# Side-chain recognition in a nanobody complex with a bacterial DUF4258 protein

The target is a bacterial DUF4258 domain-containing protein, and the binder is a 116-residue nanobody. Nothing here has been assayed: all structures and effects on binding are model predictions.

Target sequence: MRVLSEVVITNPRGWAVDTYVIIFLLELKKAVASKQFAVIPREKNNAFLARCGMTPAEREELVAGLTSHDYMSGPEYDRDYPKEQDIWKFKKRFGRREIYIKLKLVTKGNGYYAKCLSFHD

Starting nanobody: QVQLQESGGGLVQAGGSLRLSCAASGNVSSINGMGWYRQAPGKEREFVAGIAFRTTVYADSVKGRFTISRDNAKNTVYLQMNSLKPEDTAVYYCAAHDLREDITYWGQGTQVTVSS

This is the structural model for those sequences.
Amino acid sequence: MRVLSEVVITNPRGWAVDTYVIIFLLELKKAVASKQFAVIPREKNNAFLARCGMTPAEREELVAGLTSHDYMSGPEYDRDYPKEQDIWKFKKRFGRREIYIKLKLVTKGNGYYAKCLSFHD
Amino acid sequence: QVQLQESGGGLVQAGGSLRLSCAASGNVSSINGMGWYRQAPGKEREFVAGIAFRTTVYADSVKGRFTISRDNAKNTVYLQMNSLKPEDTAVYYCAAHDLREDITYWGQGTQVTVSS
Repeated sequence: MRVLSEVVITNPRGWAVDTYVIIFLLELKKAVASKQFAVIPREKNNAFLARCGMTPAEREELVAGLTSHDYMSGPEYDRDYPKEQDIWKFKKRFGRREIYIKLKLVTKGNGYYAKCLSFHD
Repeated sequence: QVQLQESGGGLVQAGGSLRLSCAASGNVSSINGMGWYRQAPGKEREFVAGIAFRTTVYADSVKGRFTISRDNAKNTVYLQMNSLKPEDTAVYYCAAHDLREDITYWGQGTQVTVSS
């Protein structure tokens, strides 16, 4: 039997998903603070920074500041690398823009390395 | 399919300690994380503690008194409950989450009763 959250049926955030989003974000914050973080150098990611005048340091700060309110979806398979850890998706308003952020935590020793796969509108 | 078996509940005097165990079996590789919930009579089930990624999270009401831990070799999580209060009396449920499939697996529960 599937146990459903008392809070939201189409979004089971009320008890299970919210807990794991919070844990994911705590681990993400640890990874960023320990300099175990990189944004994949895709054209769309780089072009976005140039268009909005955001520095890599400001991007890093925004990623470390994500909260469960920014959660969009996940975890889900990485179709391109199905043996790697899952992708978690967030959405953050920045001015009049909405930034779509894809993140994963890759196991590294006793901790994690955070990869930001997407950071753009 | 994942099965969860709780153990370690019982009757204890206020101020005492108990250690709950939850052993997972079946398709355990599909599990994103595990946690403990509790439900007192007439109340809603509430989150107690969770563990995933090597991070632990606790409800405010148990922080500093309860500790969750995991033995990966045994696919088992533990809840060490110290400084127990009558308010901790509840049925304690182990939960395991497969978030991709939006499935939560529950144990049958183990009763914890704290007498004054």

Residues are numbered sequentially along each chain, without an antibody numbering scheme.

The starting design sits against a target helix bearing Tyr20, Ile23, Phe24 and Glu27. In the binder's CDR2, Phe53 lies between this helix and neighbouring strands, while Thr55 hydrogen-bonds to target Glu27. The CDR1 backbone and CDR3 residue His97 hydrogen-bond to target Tyr20. Further along CDR3, Leu99 rests on target Tyr20 and Pro75, and Arg100 forms a salt bridge with target Asp86. Framework residues Tyr37 and Trp106 contact target Trp15.

Each variant is built from, and compared with, the best design so far, called the incumbent.

## 1. Gly33Ser

The binder receives Gly33Ser in CDR1, and the predicted outcome is a decline in binding. Gly33 hydrogen-bonds through its backbone to target Tyr20, whereas the serine variant cannot be placed confidently on the target. Even a small side chain may crowd this close approach or alter the backbone shape. The starting design remains the incumbent.

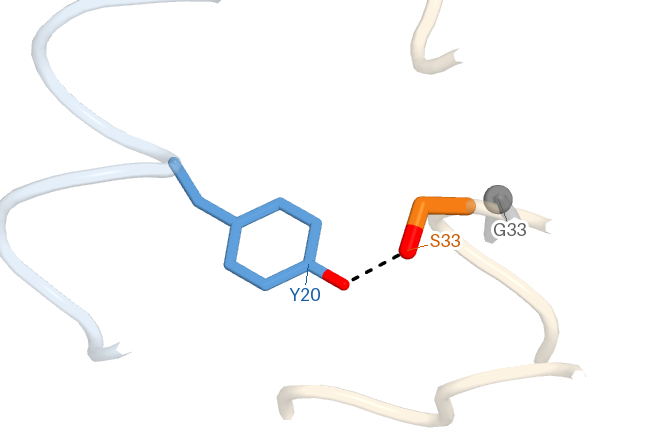
Gly33Ser beside target Tyr20, with the old side chain in gray, the new one in orange and target residues in blue. Each close-up shows one of several predicted models, with close polar atoms joined by dashes; a bond that most other predictions lack is treated as absent in the text.

## 2. Phe53Pro

Incorporating Phe53Pro in CDR2 is expected to reduce affinity. The phenyl ring contacts target Ile23, Phe24, Glu27, Trp88, Leu105 and Tyr112, a largely hydrophobic patch. With proline, no reliable binding arrangement emerges. Its short ring probably cannot span the patch, and it also constrains the loop. Phe53 stays.

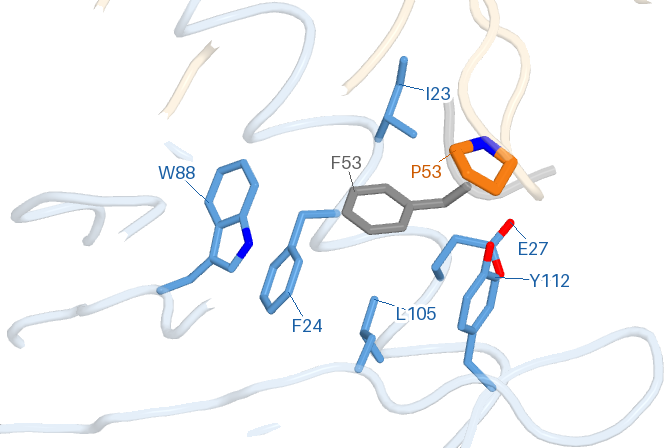
Phe53Pro laid onto the earlier pose, with target Ile23, Phe24, Glu27, Trp88, Leu105 and Tyr112.

## 3. Arg54Asp

According to the model, Arg54Asp in CDR2 likely enhances binding. Arginine lies against target Asn110 and Tyr112 and hydrogen-bonds to the Asn110 backbone. With aspartate, the binder shifts, and the backbone at position 54 hydrogen-bonds to target Glu27.

This brings two negative charges close together, so charge complementarity with Glu27 cannot account for the gain. A shorter side chain may instead let the loop settle better against the helix. The variant becomes the incumbent.

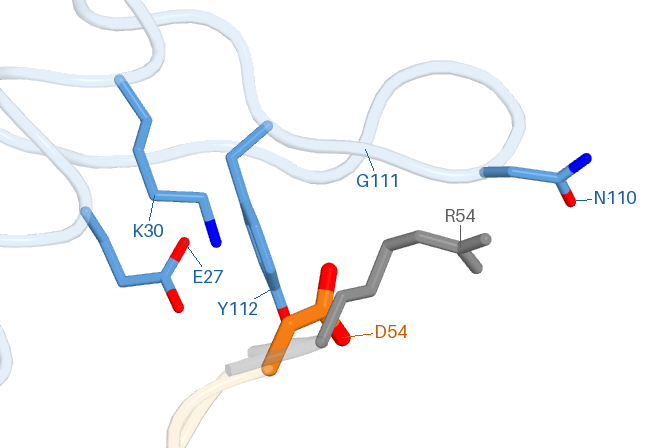
Arg54Asp with target Glu27, Lys30, Asn110, Gly111 and Tyr112.

## 4. Arg100Asn and Ile103Arg

Compared with the incumbent, the binder carrying Arg100Asn and Ile103Arg in CDR3 shows a large loss of predicted affinity. Arg100 rests on target Glu76 and Tyr77 and pairs with Asp86, while Ile103 has no persistent target contact. The variant's placement is uncertain.

Asparagine has neither the charge nor the reach for the salt bridge, which is a plausible cause, although the two mutations are not tested separately. Neither is kept.

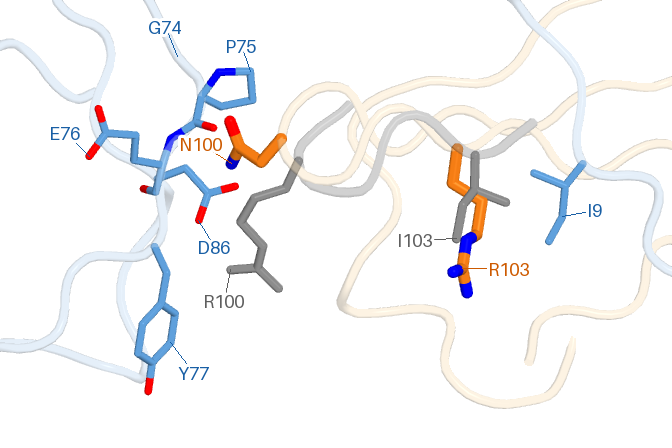
Arg100Asn and Ile103Arg laid onto the earlier pose, with target Ile9, Gly74, Pro75, Glu76, Tyr77 and Asp86.

## 5. Val57Tyr and His97Ile

The variant combining Val57Tyr and His97Ile shows greatly reduced binding in the model. In the incumbent, CDR2 residue Val57 touches target Trp15 and Ile23, and CDR3 residue His97 lies against target Tyr20. The double mutant finds no dependable pose. Tyrosine may be too bulky at 57, or isoleucine may suit 97 poorly because its side chain cannot hydrogen-bond. Either could be responsible, and both are dropped.

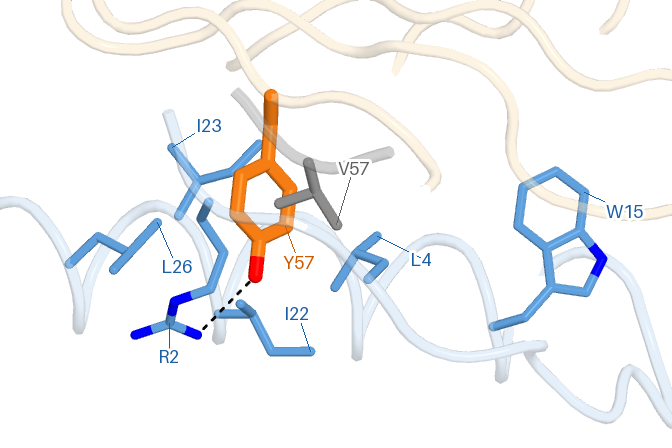
Val57Tyr with target Arg2, Leu4, Trp15, Ile22, Ile23 and Leu26.

## 6. Leu99Tyr

Once Leu99Tyr is made, the predicted interaction is severely undermined. Leucine at this CDR3 position nestles among target Tyr20, Pro75 and Trp88, whose rings offer a good surface for a branched hydrocarbon. The model cannot settle on a pose for the tyrosine variant, suggesting that a longer, rigid side chain does not fit. Leu99 is retained.

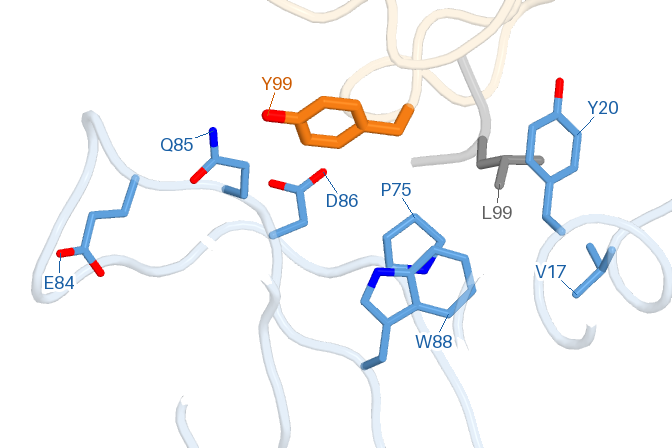
Leu99Tyr laid onto the earlier pose, with target Val17, Tyr20, Pro75, Glu84, Gln85, Asp86 and Trp88.

## 7. Leu99Ala

The change Leu99Ala brings a steep decline in computed binding. Again the model has little confidence in where the binder sits. A lone methyl group would leave much of the space among target Tyr20, Pro75 and Trp88 unfilled. Together with the tyrosine result, this implies a site that is selective for size and shape. The incumbent stands.

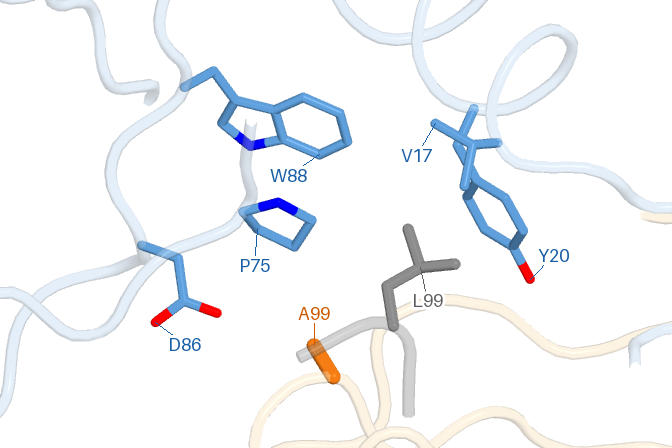
Leu99Ala laid onto the earlier pose, with target Val17, Tyr20, Pro75, Asp86 and Trp88.

## 8. Asp54Asn and Tyr105His

Incorporating Asp54Asn and Tyr105His is predicted to leave affinity about the same. Asparagine removes the like-charge pairing with target Glu27, but position 54 also gives up its backbone hydrogen bond there, bonding instead to the backbone of target Asn110. Binder position 105, in CDR3, makes no lasting contact with either side chain.

As the pose shifts, framework Arg70 and Asn72 gain hydrogen bonds to target Tyr112 and Gly109, while binder Tyr37 and Val57 each lose a contact. These exchanges may cancel, and a negative charge at 54 appears dispensable. The incumbent is kept.

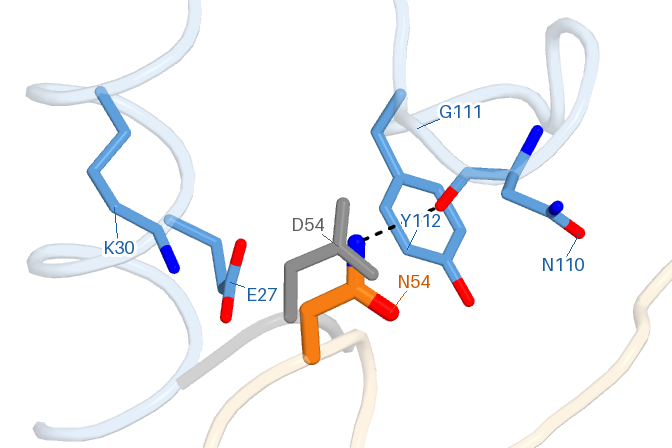
Asp54Asn with target Glu27, Lys30, Asn110, Gly111 and Tyr112.

## 9. Gly50Thr

The model indicates that Gly50Thr in CDR2 likely diminishes binding. Glycine only grazes target Trp15, whereas threonine presses against target Tyr20 and Ile23. The binder moves and gains some contacts elsewhere, but its Ala52 and Val57 lose Trp15, and its Tyr37 loses target Gly14. The added bulk seems to displace useful packing, so a residue can touch more of the target without helping the complex. Gly50 stays.

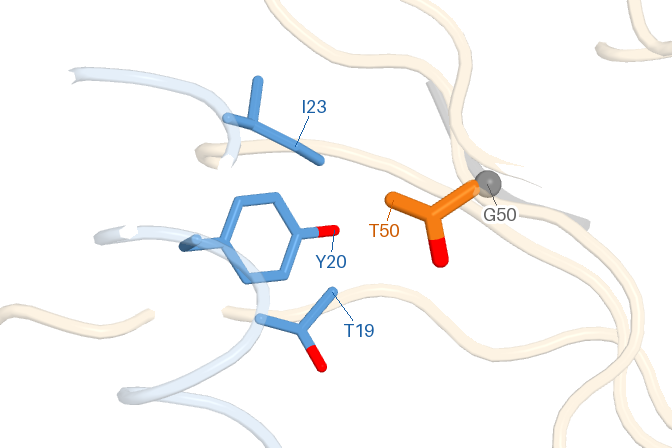
Gly50Thr, with the old binder laid onto the new pose, beside target Thr19, Tyr20 and Ile23.

## 10. Leu99Met and Tyr105Lys

Relative to the incumbent, the binder with Leu99Met and Tyr105Lys shows a large loss of computed affinity. Leu99's seat among target Tyr20, Pro75 and Trp88 gives way to an ill-defined pose. Methionine resembles leucine in size but is unbranched and more flexible, so it may fill the site less well. Binder Tyr105 has no regular target contact, yet lysine there could disturb CDR3 indirectly. The cause remains unresolved, and both mutations are discarded.

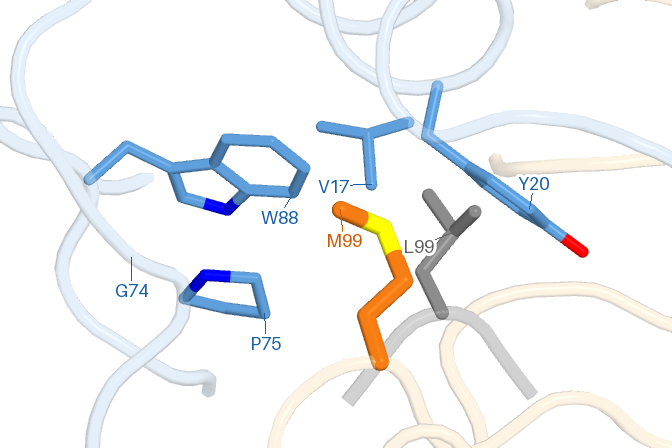
Leu99Met with target Val17, Tyr20, Gly74, Pro75 and Trp88.

## 11. His97Asp

The His97Asp variant shows greatly improved binding in the model. In the incumbent, histidine simply leans on target Tyr20. With the pose shifted, aspartate contacts target Gly14 and Tyr20 and hydrogen-bonds to both Tyr20 and the Trp15 backbone. Binder Thr104 adds a hydrogen bond to the Gly14 backbone, although Tyr37, Ala52 and Val57 each give up a contact.

A compact carboxylate is well suited to accepting hydrogen bonds from a backbone amide and a tyrosine hydroxyl, and it probably ties CDR3 to both the target's loop and its helix. This variant becomes the incumbent.

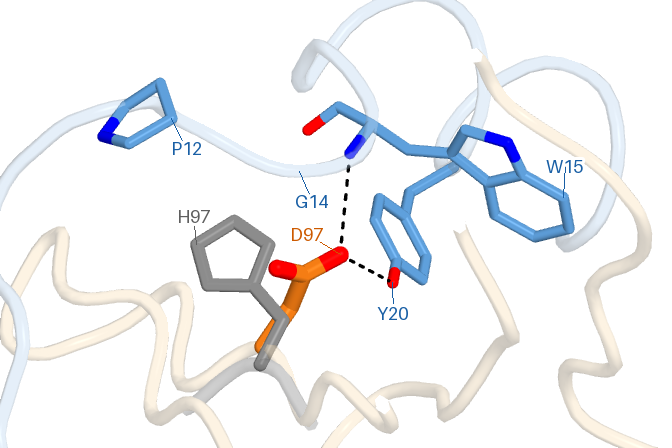
His97Asp with target Pro12, Gly14, Trp15 and Tyr20.

## 12. Asp97Gln

With Asp97Gln in place, the modelled interaction is weakened. Glutamine preserves the hydrogen bonds to target Trp15 and Tyr20 and adds packing against Trp15. Binder Asn72 gains a hydrogen bond to target Tyr112, but binder Thr104 loses its bond to target Gly14.

The local contacts alone do not explain the decline. A neutral amide may form weaker hydrogen bonds than a carboxylate, or its extra length may move Thr104 out of reach. Asp97 is retained.

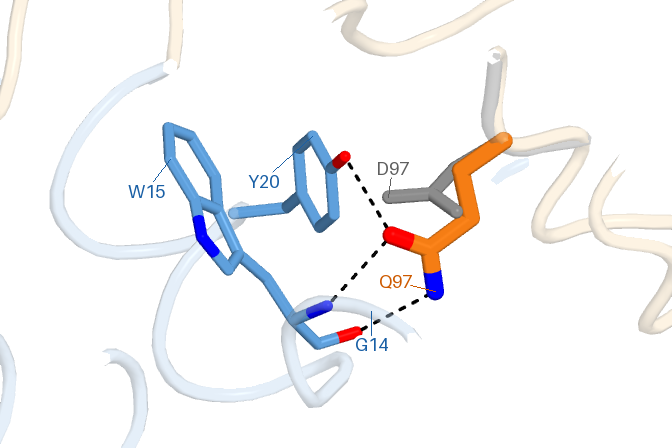
Asp97Gln, with the old binder laid onto the new pose, beside target Gly14, Trp15 and Tyr20.

## 13. Phe53Tyr and Asp98Val

Two changes are made, Phe53Tyr and Asp98Val, and the predicted outcome is an improvement. Tyrosine keeps the ring's contacts with target Phe24, Glu27, Leu105 and Tyr112. CDR3 position 98 has no stable target contact before or after. Elsewhere, binder Asn72 hydrogen-bonds to target Tyr112 and Leu99 regains target Trp88, while Arg100 loses target Pro75.

Since neither mutated residue acquires a new partner, the gain may be indirect, and it cannot be assigned to one mutation. Both pass into the new incumbent.

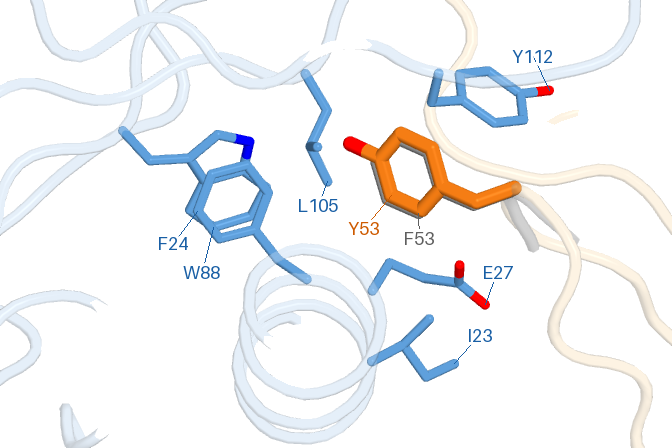
Phe53Tyr with target Ile23, Phe24, Glu27, Trp88, Leu105 and Tyr112.

## 14. Tyr53Arg

Introducing Tyr53Arg is expected to reduce affinity sharply. Arginine still contacts target Glu27, Leu105 and Tyr112, reaches Ile23 and hydrogen-bonds to Tyr112, but it loses Phe24. Elsewhere, binder Tyr37 and Ala52 gain contacts, while Asn72, Asp97 and Leu99 each lose one.

Despite the nearby target Glu27, no salt bridge appears. A flexible, charged side chain is probably a poor substitute for an aromatic ring on this mostly nonpolar surface. Tyr53 stays.

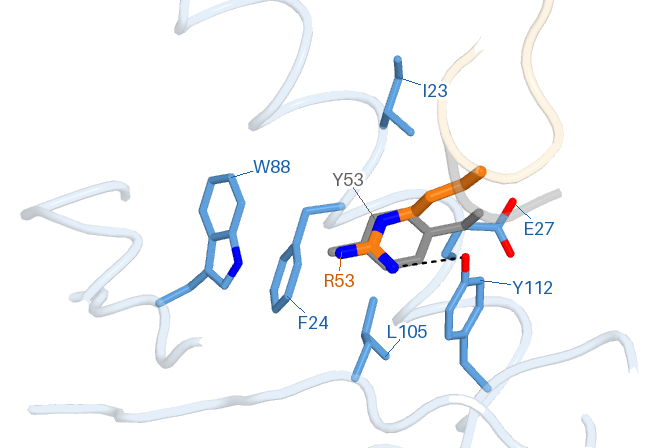
Tyr53Arg with target Ile23, Phe24, Glu27, Trp88, Leu105 and Tyr112.

## 15. Tyr53Gly and Asp97Gln

By the model's account, Tyr53Gly with Asp97Gln likely diminishes binding greatly. No trustworthy pose is obtained. Glycine removes the ring that covers target Phe24, Leu105 and Tyr112, while glutamine replaces the carboxylate bonded to target Trp15 and Tyr20. Asp97Gln alone gives a smaller decline in an earlier incumbent, so losing the ring probably adds to the damage. Neither mutation is carried forward.

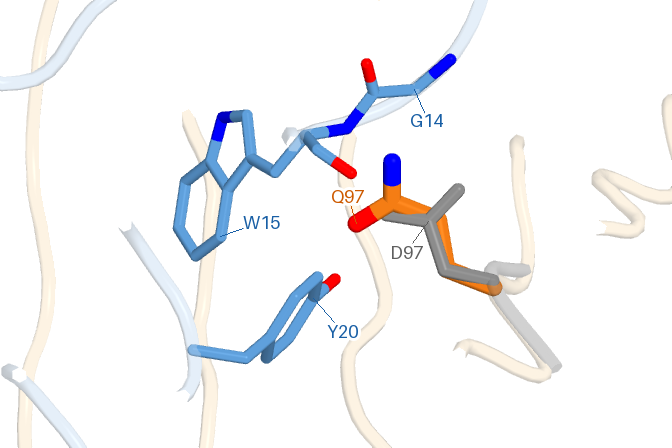
Asp97Gln laid onto the earlier pose, with target Gly14, Trp15 and Tyr20.

## 16. Asp97Phe

Against the incumbent, the binder carrying Asp97Phe shows a large loss of predicted affinity. The pose shifts, and the ring lies against target Pro12 and Arg13, abandoning the hydrogen bonds to Trp15 and Tyr20. Binder Thr104 also loses its bond to target Gly14, and binder Ala52 and Leu99 lose target Tyr20 and Trp88, respectively. A bulky nonpolar group appears unable to stand in for this polar network. The incumbent is unchanged.

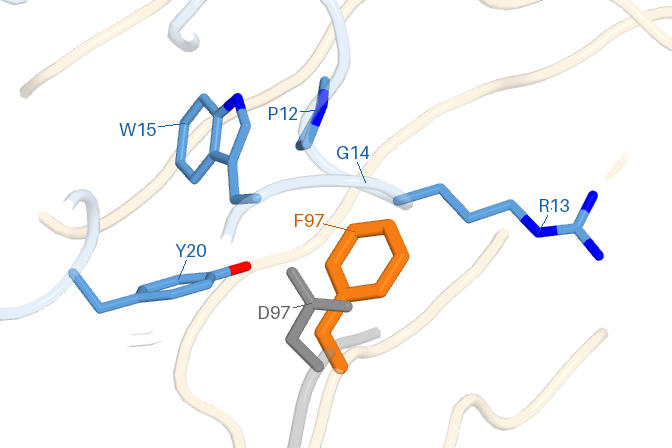
Asp97Phe with target Pro12, Arg13, Gly14, Trp15 and Tyr20.

## What the target asks of a binder

The best design is the one from variant 13, carrying Phe53Tyr, Arg54Asp, His97Asp and Asp98Val. Its predicted binding is far better than that of the starting design, and its interface is modelled with confidence.

Final nanobody: QVQLQESGGGLVQAGGSLRLSCAASGNVSSINGMGWYRQAPGKEREFVAGIAYDTTVYADSVKGRFTISRDNAKNTVYLQMNSLKPEDTAVYYCAADVLREDITYWGQGTQVTVSS

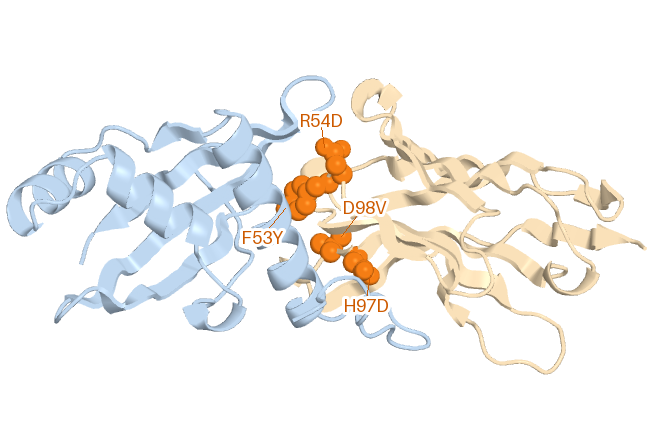
The whole final complex, with the target in pale blue, the binder in pale orange and side chains that differ from the start as orange spheres.

The predictions favor three main anchors on the binder. Position 53 calls for an aromatic ring, phenylalanine or tyrosine, against target Phe24, Leu105 and Tyr112. Position 97 does best with aspartate, hydrogen-bonded to target Tyr20 and the Trp15 backbone. Position 99 prefers leucine, fitted among target Val17, Tyr20, Pro75 and Trp88.

Around these, the models favor a short polar residue at binder position 54, and they retain Thr55 bonded to target Glu27 and Arg100 paired with target Asp86. Thr55 is never varied, and Arg100 is changed only alongside another mutation, so their importance is less certain.

The predictions argue against adding side chains at binder Gly33 and Gly50, replacing the ring at 53 with a small or charged residue, putting a longer or nonpolar side chain at 97, and making position 99 much larger or smaller.